The target was an HMA domain-containing protein from Eubacteriales.

Target sequence: MSRESAYFIVRNLDGKHDLKELKQELDTLRGVSSVSVNTQNHLVSVDYDSSGVTYDRIEHRLNRLGYEIAADASNIQTQ

Starting nanobody, numbered sequentially along the chain: QVQLVESGGGVVQAGGSLRLSCAASGSLSNILFWAWYRQAPGNVRRLVAAIFIAVGKTNYEDSVRGRFTISRDNAENTVSLQMNSLKPEDTAIYYCNVLNPLSGSGGFYSSWGQGTQVTVSS

Predicted complex (target, then binder):
Amino acid sequence: MSRESAYFIVRNLDGKHDLKELKQELDTLRGVSSVSVNTQNHLVSVDYDSSGVTYDRIEHRLNRLGYEIAADASNIQTQ
Amino acid sequence: QVQLVESGGGVVQAGGSLRLSCAASGSLSNILFWAWYRQAPGNVRRLVAAIFIAVGKTNYEDSVRGRFTISRDNAENTVSLQMNSLKPEDTAIYYCNVLNPLSGSGGFYSSWGQGTQVTVSS
């Protein structure tokens, strides 16, 4: 079991509405434990269990929701 | 808390170069992300270049890739943005940003500098 965090900077984040949509959609992925949004730097942060969901599936879900990823980092382990 | 001081902005002709610098002080352990954003008049603040510190990964906005270089100096606690082949559309206020985890929680906070004006004239 490996808890990890993924960080995405997206170009089309509008804040409060995006947090609701992101939580609704990402919580359906087994292994996602939390989702947060920082509107000032356009950050989407996802904590997940990499044995339950992969970075690629999280990234694909963001793309399917219409988010354009400007920067990302993944597989950052957290305890 | 992290305090950020930006420098290096100014007026330059198209094709010219500038080097921006961002000096950080305060609680510098566990910086996750160190970046430059910019905001042109009438637009939202957008990412220009970033370093994800733990993995050393750099990212660039497509319009600046190959022209701008972000670099970090751990000894001086600074991040720099070398901007070459500047264009009028690069005109903006440039902001330094640091993302830190909150102690003992899953939350984050971001720290920003006051911004430095870059004006590229044709």

All structures and effects on binding described here were computed, and none was measured in an experiment.

## Trial 1: F52W and F108V

With F52W in CDR2 and F108V in CDR3, the nanobody ranked higher than the starting design. Binder F52 had rested against target Y7, D72 and A73. The larger tryptophan kept these contacts, reached A71 and hydrogen-bonded to the D72 backbone, which plausibly helped. The smaller V108 stayed against target Y7 but let go of S45. Elsewhere, the backbone of binder G106 gained a hydrogen bond to target Y7, while binder N97 lost its bond to target N41. Both edits were carried forward.

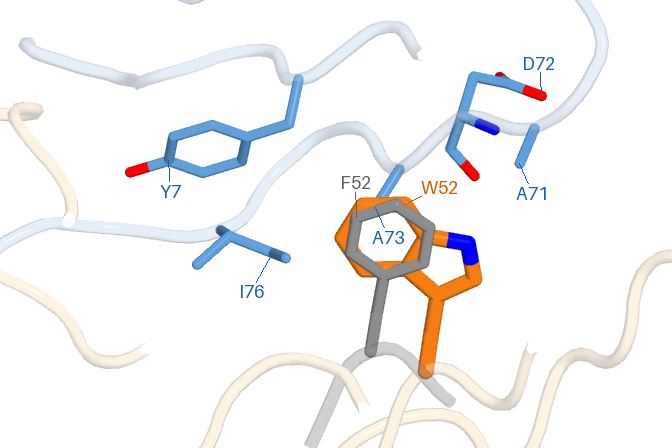
Binder edit F52W beside target Y7, A71, D72 and A73, with the old side chain gray, the new one orange and target residues blue. Each close-up shows one of several predicted models, with close polar atoms joined by dashes; the discussion ignores those that don't recur across predictions.

## Trial 2: L99M and G106N

The CDR3 edits L99M and G106N left the ranking about level with the best design so far. Methionine kept leucine's contact with target L43 and extended to N41. Asparagine exchanged the glycine's backbone hydrogen bonds to target Y7 and D47 for bonds to S34, S36 and S45. Binder V108 also shifted from target Y7 to L43. The new polar contacts may only have offset those lost, and neither edit was kept.

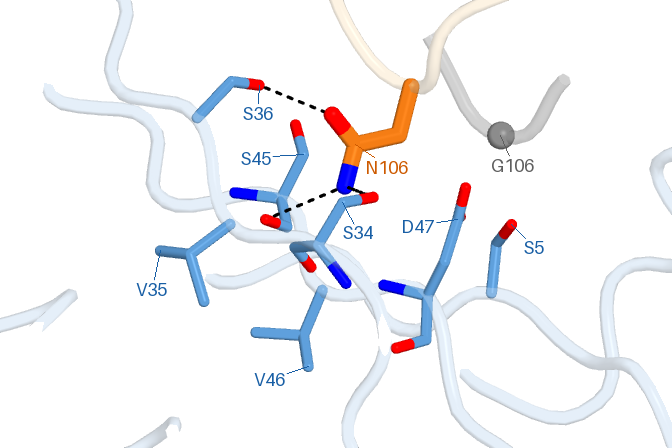
Binder edit G106N with target S34, S36, S45 and D47.

## Trial 3: N59L and G106R

Pairing N59L in CDR2 with G106R in CDR3 was strongly disfavored by the calculation. Binder N59 had lain against target A71, and G106 had bonded through its backbone to target Y7 and D47. The variant could not be placed reliably on the target, so no new contacts were available to show which edit did the damage. Both were dropped.

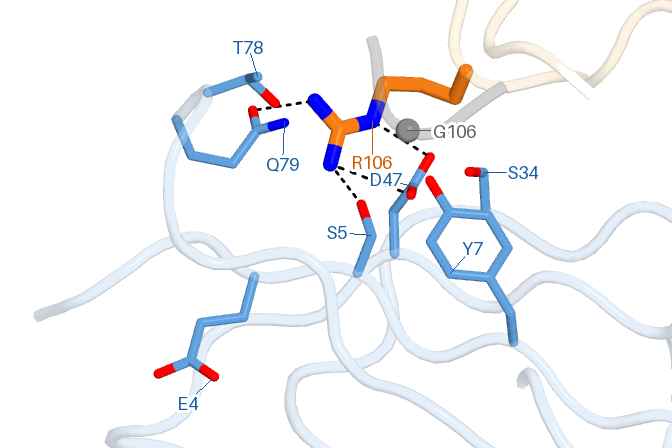
Binder edit G106R with target S5, Y7, S34 and D47.

## Trial 4: W34Y and G106P

W34Y in CDR1 and G106P in CDR3 made little difference to the prediction. Neither aromatic residue at binder position 34 held a lasting contact with the target. Proline, which has no backbone NH to donate, gave up the glycine's hydrogen bonds and leaned on target S34, while binder V108 left target Y7. Those bonds therefore seemed dispensable. The best design so far was unchanged.

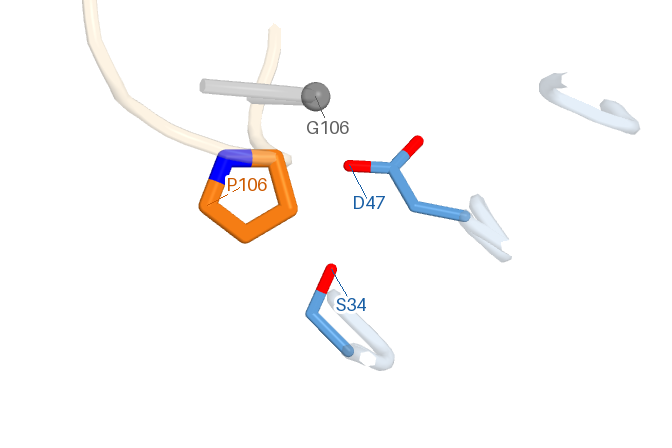
Binder edit G106P near target S34 and D47, with the old binder laid onto the new pose.

## Trial 5: W52F

When W52F restored the original CDR2 residue, the design came out behind in the prediction. Tryptophan had covered target Y7, A71, D72 and A73 and bonded to the D72 backbone, whereas the phenylalanine variant had no dependable placement. This single edit showed that tryptophan was preferred with binder V108 present, perhaps because phenylalanine offers neither its breadth nor a ring NH. W52 stayed.

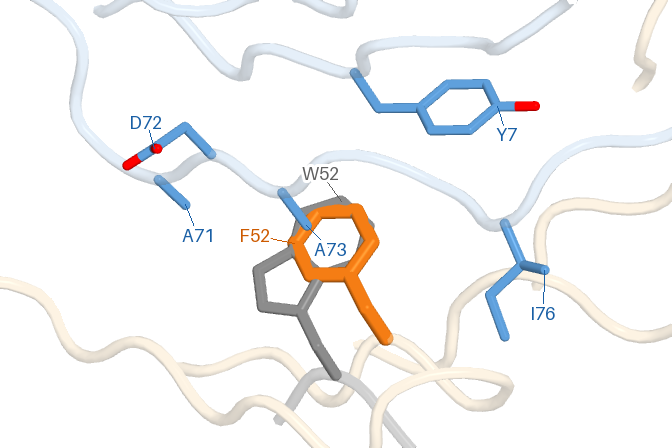
Binder edit W52F with target Y7, A71, D72 and A73.

## Trial 6: N30G, N97G and G106A

A variant carrying N30G in CDR1 with N97G and G106A in CDR3 was much less likely to bind, by the model. Binder N30 had made no persistent contact, N97 had only grazed target N41, and G106 had bonded to target Y7 and D47. The new complex was too uncertain to interpret. Adding and removing glycines can alter loop shape, but the contacts did not establish a cause. The edits were discarded.

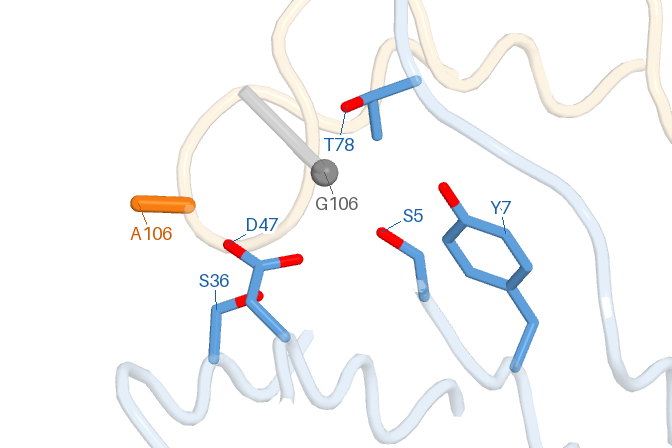
Binder edit G106A near target Y7, S36 and D47, with the variant laid onto the earlier design's pose.

## Trial 7: N59K, G106S and G107Q

The modelled interface deteriorated sharply with N59K in CDR2 and G106S and G107Q in CDR3. The replaced residues had met target A71, bonded to Y7 and D47, and brushed D47, respectively. No trustworthy arrangement emerged afterward. As in trial 3, binder positions 59 and 106 changed together, so their effects could not be separated. Nothing was retained.

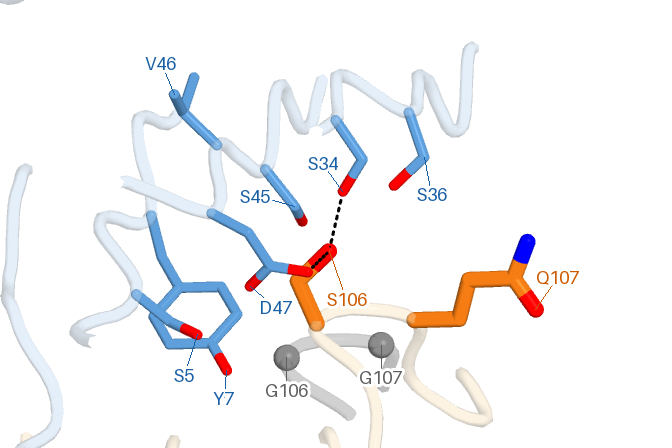
Binder edits G106S and G107Q with target Y7, S34, S45 and D47.

## Trial 8: L99I and G106T

L99I and G106T in CDR3 were neither favored nor disfavored by the calculation. Isoleucine preserved the hydrophobic contact with target L43. Threonine lost the glycine's backbone bonds but hydrogen-bonded to target S34 and settled against S45, V46 and D47. Binder N97 regained its bond to target N41. Position 106 evidently had room for a side chain, although filling it brought no net gain here, and the pair was set aside.

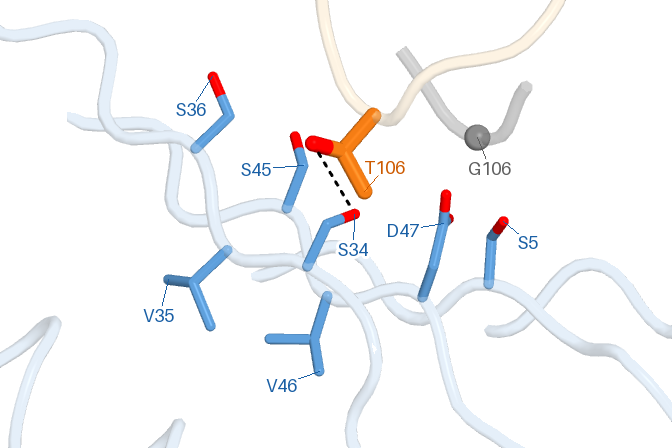
Binder edit G106T with target S34, S45, V46 and D47.

## Trial 9: L32F, G107R and S110R

Combining L32F in CDR1 with G107R and S110R in CDR3 ranked far lower. The old contacts had all been light: binder L32 with target Y7 and I76, G107 with D47, and S110 with N38 and N41. Each replacement was bulkier and might have crowded the interface, but without a credible complex this remained conjecture. None went forward.

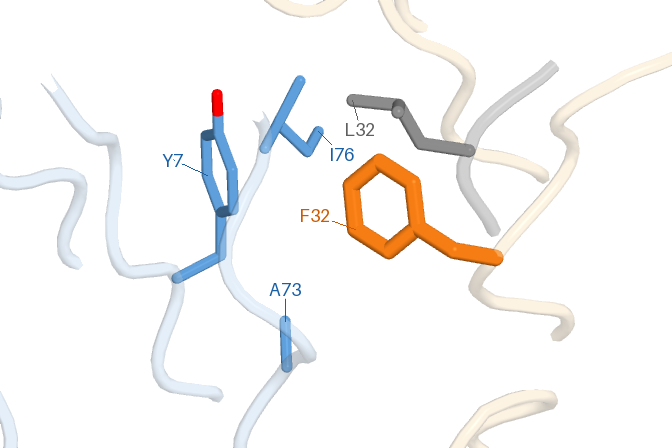
Binder edit L32F with target Y7, A73 and I76.

## Trial 10: P101R

On its own, P101R in CDR3 left the modelled interface about as good as before. Proline had made no stable contact. The long arginine reached target I76 and hydrogen-bonded to the Q77 backbone. Contacts so near the target's chain end, which may be mobile, perhaps counted for little. The edit was not adopted here.

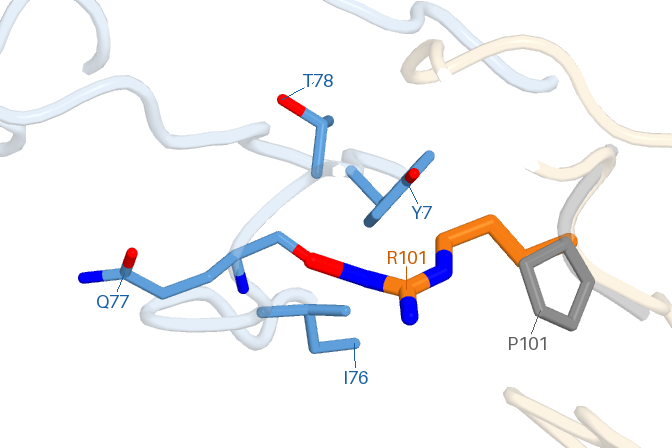
Binder edit P101R with target Y7, I76, Q77 and T78.

## Trial 11: W52H and L99I

The design with W52H in CDR2 and L99I in CDR3 ranked about the same as the best design so far. Histidine retained only target A73 from the tryptophan's patch, and I99 skimmed target I9, N41 and L43. Binder K57 and G106 lost hydrogen bonds to the target's D72 backbone and Y7, respectively. However, binder F33 gained contact with target A71, D72 and A73, possibly compensating for the smaller ring. Tryptophan was thus not the only workable residue, but neither edit was kept.

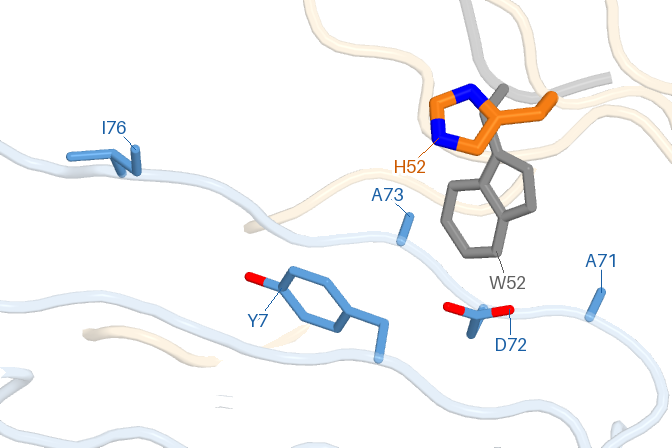
Binder edit W52H with target Y7, A71, D72 and A73.

## Trial 12: L99A, P101R and G106P

With L99A, P101R and G106P together in CDR3, the modelled interface improved. Alanine withdrew from target L43 and only lightly met N41, while binder F33 took up contact with L43 and W52 reached target I9. R101 now lay against target Y7, which binder V108 left. P106 nestled against target S34, S36, S45 and D47, with a backbone hydrogen bond to S45. One possible cost was that binder framework R46 approached the like-charged target R11.

P101R and G106P had each appeared before without a gain, and L99A was never tested alone. The smaller residue may have allowed neighboring side chains to repack, but the credit belonged to the combination. All three edits were carried forward.

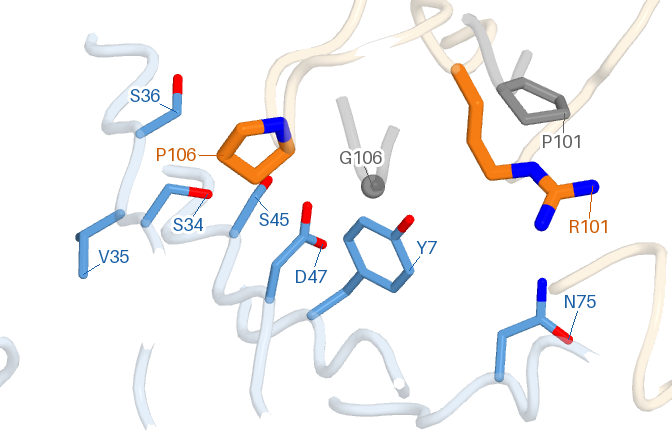
Binder edits G106P and P101R with target Y7, S34, S36, S45 and D47.

## Trial 13: N97L and S110R

N97L and S110R in CDR3 put the design far behind in the prediction. Binder N97 and S110 had both sat at the edge of target N41, with S110 also near N38. The variant's position on the target was unresolved. Leucine cannot hydrogen-bond through its side chain and arginine is long and charged, so either might have suited this asparagine-lined patch poorly. Both were rejected.

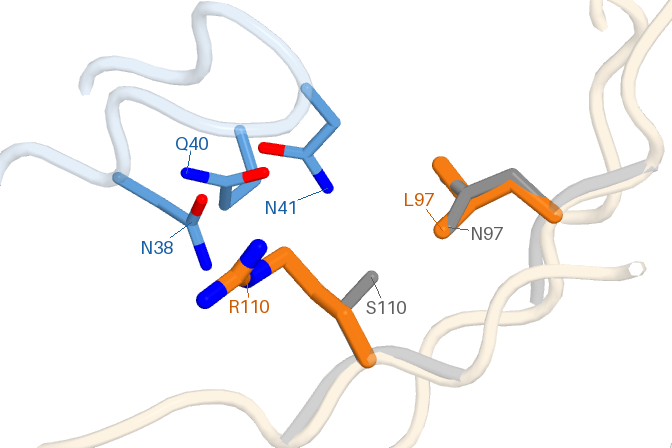
Binder edits S110R and N97L near target N38, Q40 and N41, with the variant laid onto the earlier design's pose.

## Trial 14: I53V, V55T and L102I

The ranking hardly moved with I53V and V55T in CDR2 and L102I in CDR3. Binder positions 53 and 102 had no consistent target contact before or after, and T55 lost only the valine's faint contact with target A73 and S74. These conservative changes were probably too peripheral to matter and were not retained.

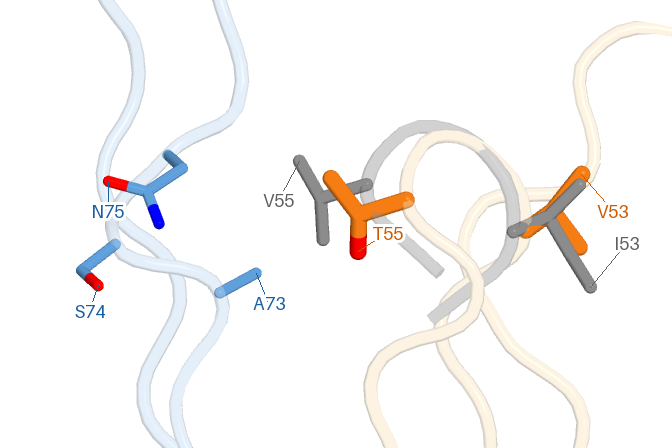
Binder edits V55T and I53V near target A73, S74 and N75.

## Trial 15: F33Y

F33Y in CDR1 was about as likely to bind, by the model, as the best design so far. The ring stayed against target I9 and L43, and tyrosine added a hydrogen bond to N41. Binder S110 also bonded to target N41 and V108 met target N38, while R101 lost its packing against target Y7. Extra hydrogen bonds may yield little when they replace bonds to water. F33 remained.

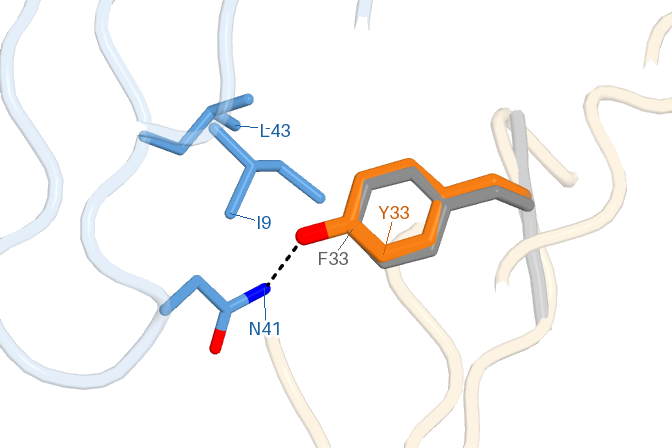
Binder edit F33Y with target I9, N41 and L43.

## Trial 16: F33K and S105H

The calculation heavily disfavored F33K in CDR1 combined with S105H in CDR3, and gave no convincing complex. Binder F33 had covered target I9 and L43, whereas S105 had only brushed target D47. A charged lysine would be expected to suit that hydrophobic patch less well than phenylalanine or tyrosine, though S105H could also have contributed. Both edits were dropped.

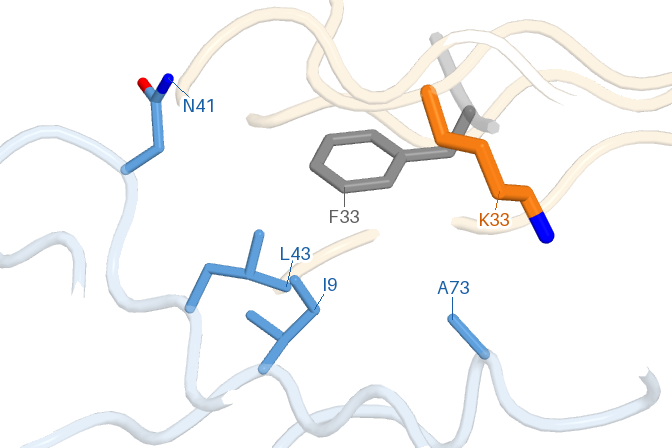
Binder edit F33K with target I9, N41, L43 and A73.

## Trial 17: S103R

S103R in CDR3 ranked neither higher nor lower to any clear extent. Neither serine nor arginine engaged the target consistently, so the added charge apparently had no partner. The serine was kept.

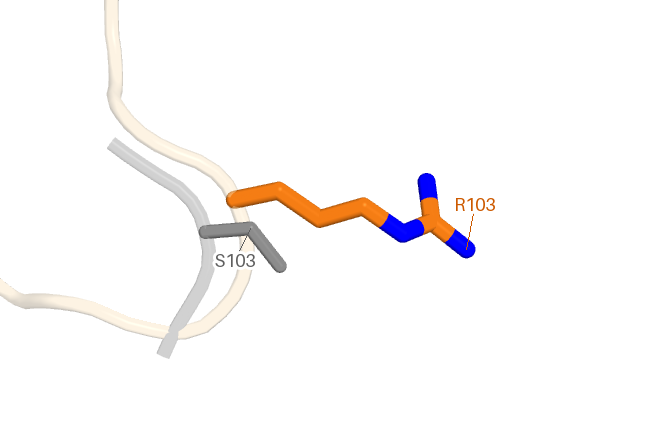
Binder edit S103R, with no target residue close enough to be drawn.

## Trial 18: L32I

L32I in CDR1 came out ahead in the prediction. Both leucine and isoleucine rested against target Y7. Binder S110 gained a hydrogen bond to target N41, while R101 and V108 lost their packing against target Y7 and L43, respectively. Isoleucine branches closer to the backbone and may have seated the loop differently, but the contacts did not clearly explain the gain. The edit was kept.

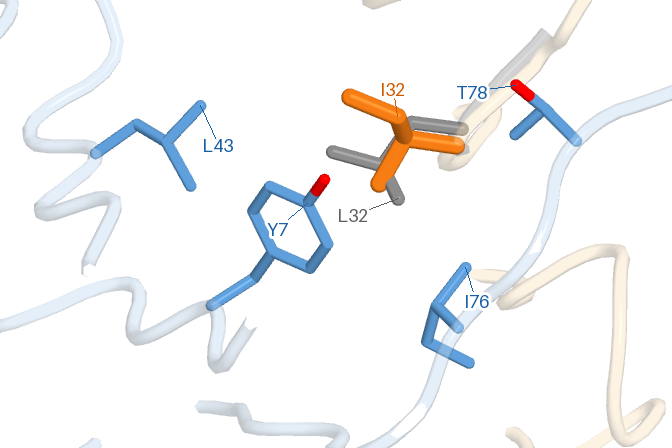
Binder edit L32I with target Y7, L43, I76 and T78.

## The resulting design

The trial 18 design was the best overall, carrying L32I, F52W, L99A, P101R, G106P and F108V. It ranked far higher than the start, and its interface was predicted with moderate confidence.

Final sequence: QVQLVESGGGVVQAGGSLRLSCAASGSLSNIIFWAWYRQAPGNVRRLVAAIWIAVGKTNYEDSVRGRFTISRDNAENTVSLQMNSLKPEDTAIYYCNVANRLSGSPGVYSSWGQGTQVTVSS

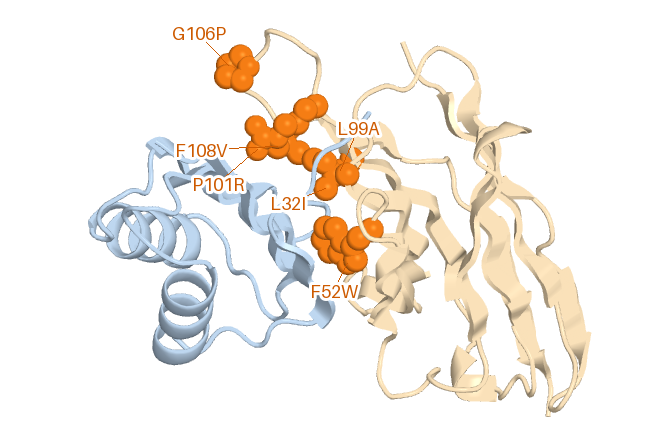
The whole final complex, with the target pale blue, the binder pale orange and side chains that differ from the start as orange spheres.

## What the predictions favored

The predictions favored hydrophobic cover over the target's strands. Binder I32 met target Y7, F33 covered I9 and L43, and framework L47 met I9 and A70. Position 33 accepted tyrosine as well as phenylalanine. Binder W52 spanned target Y7, I9 and A71 to A73. Tryptophan was preferred to phenylalanine there, although histidine held level alongside L99I.

Polar partners surrounded this core. In the final model, binder K57 formed a salt bridge and a hydrogen bond with target D72, next to N59 against target A71. Binder R101 formed a salt bridge with target D47 and a hydrogen bond to Y7. Binder Y37, N97 and S110 hydrogen-bonded to target N41, with framework W112 against Q40 and N41. A99 and P106 were favored as a set with R101, though neither was a prominent contact in the final model.

The predictions argued for caution with lysine at binder position 33, arginine at 110, and replacement of N59, N97 or G107. Each occurred only in combinations that ranked far lower, so individual blame stayed uncertain. Binder R46 near target R11 remained a possible repulsion. Adding hydrogen bonds or peripheral charge was not enough by itself: the model favored a well-fitted hydrophobic center, charged partners for target D47 and D72, and uncharged polar side chains around target N41.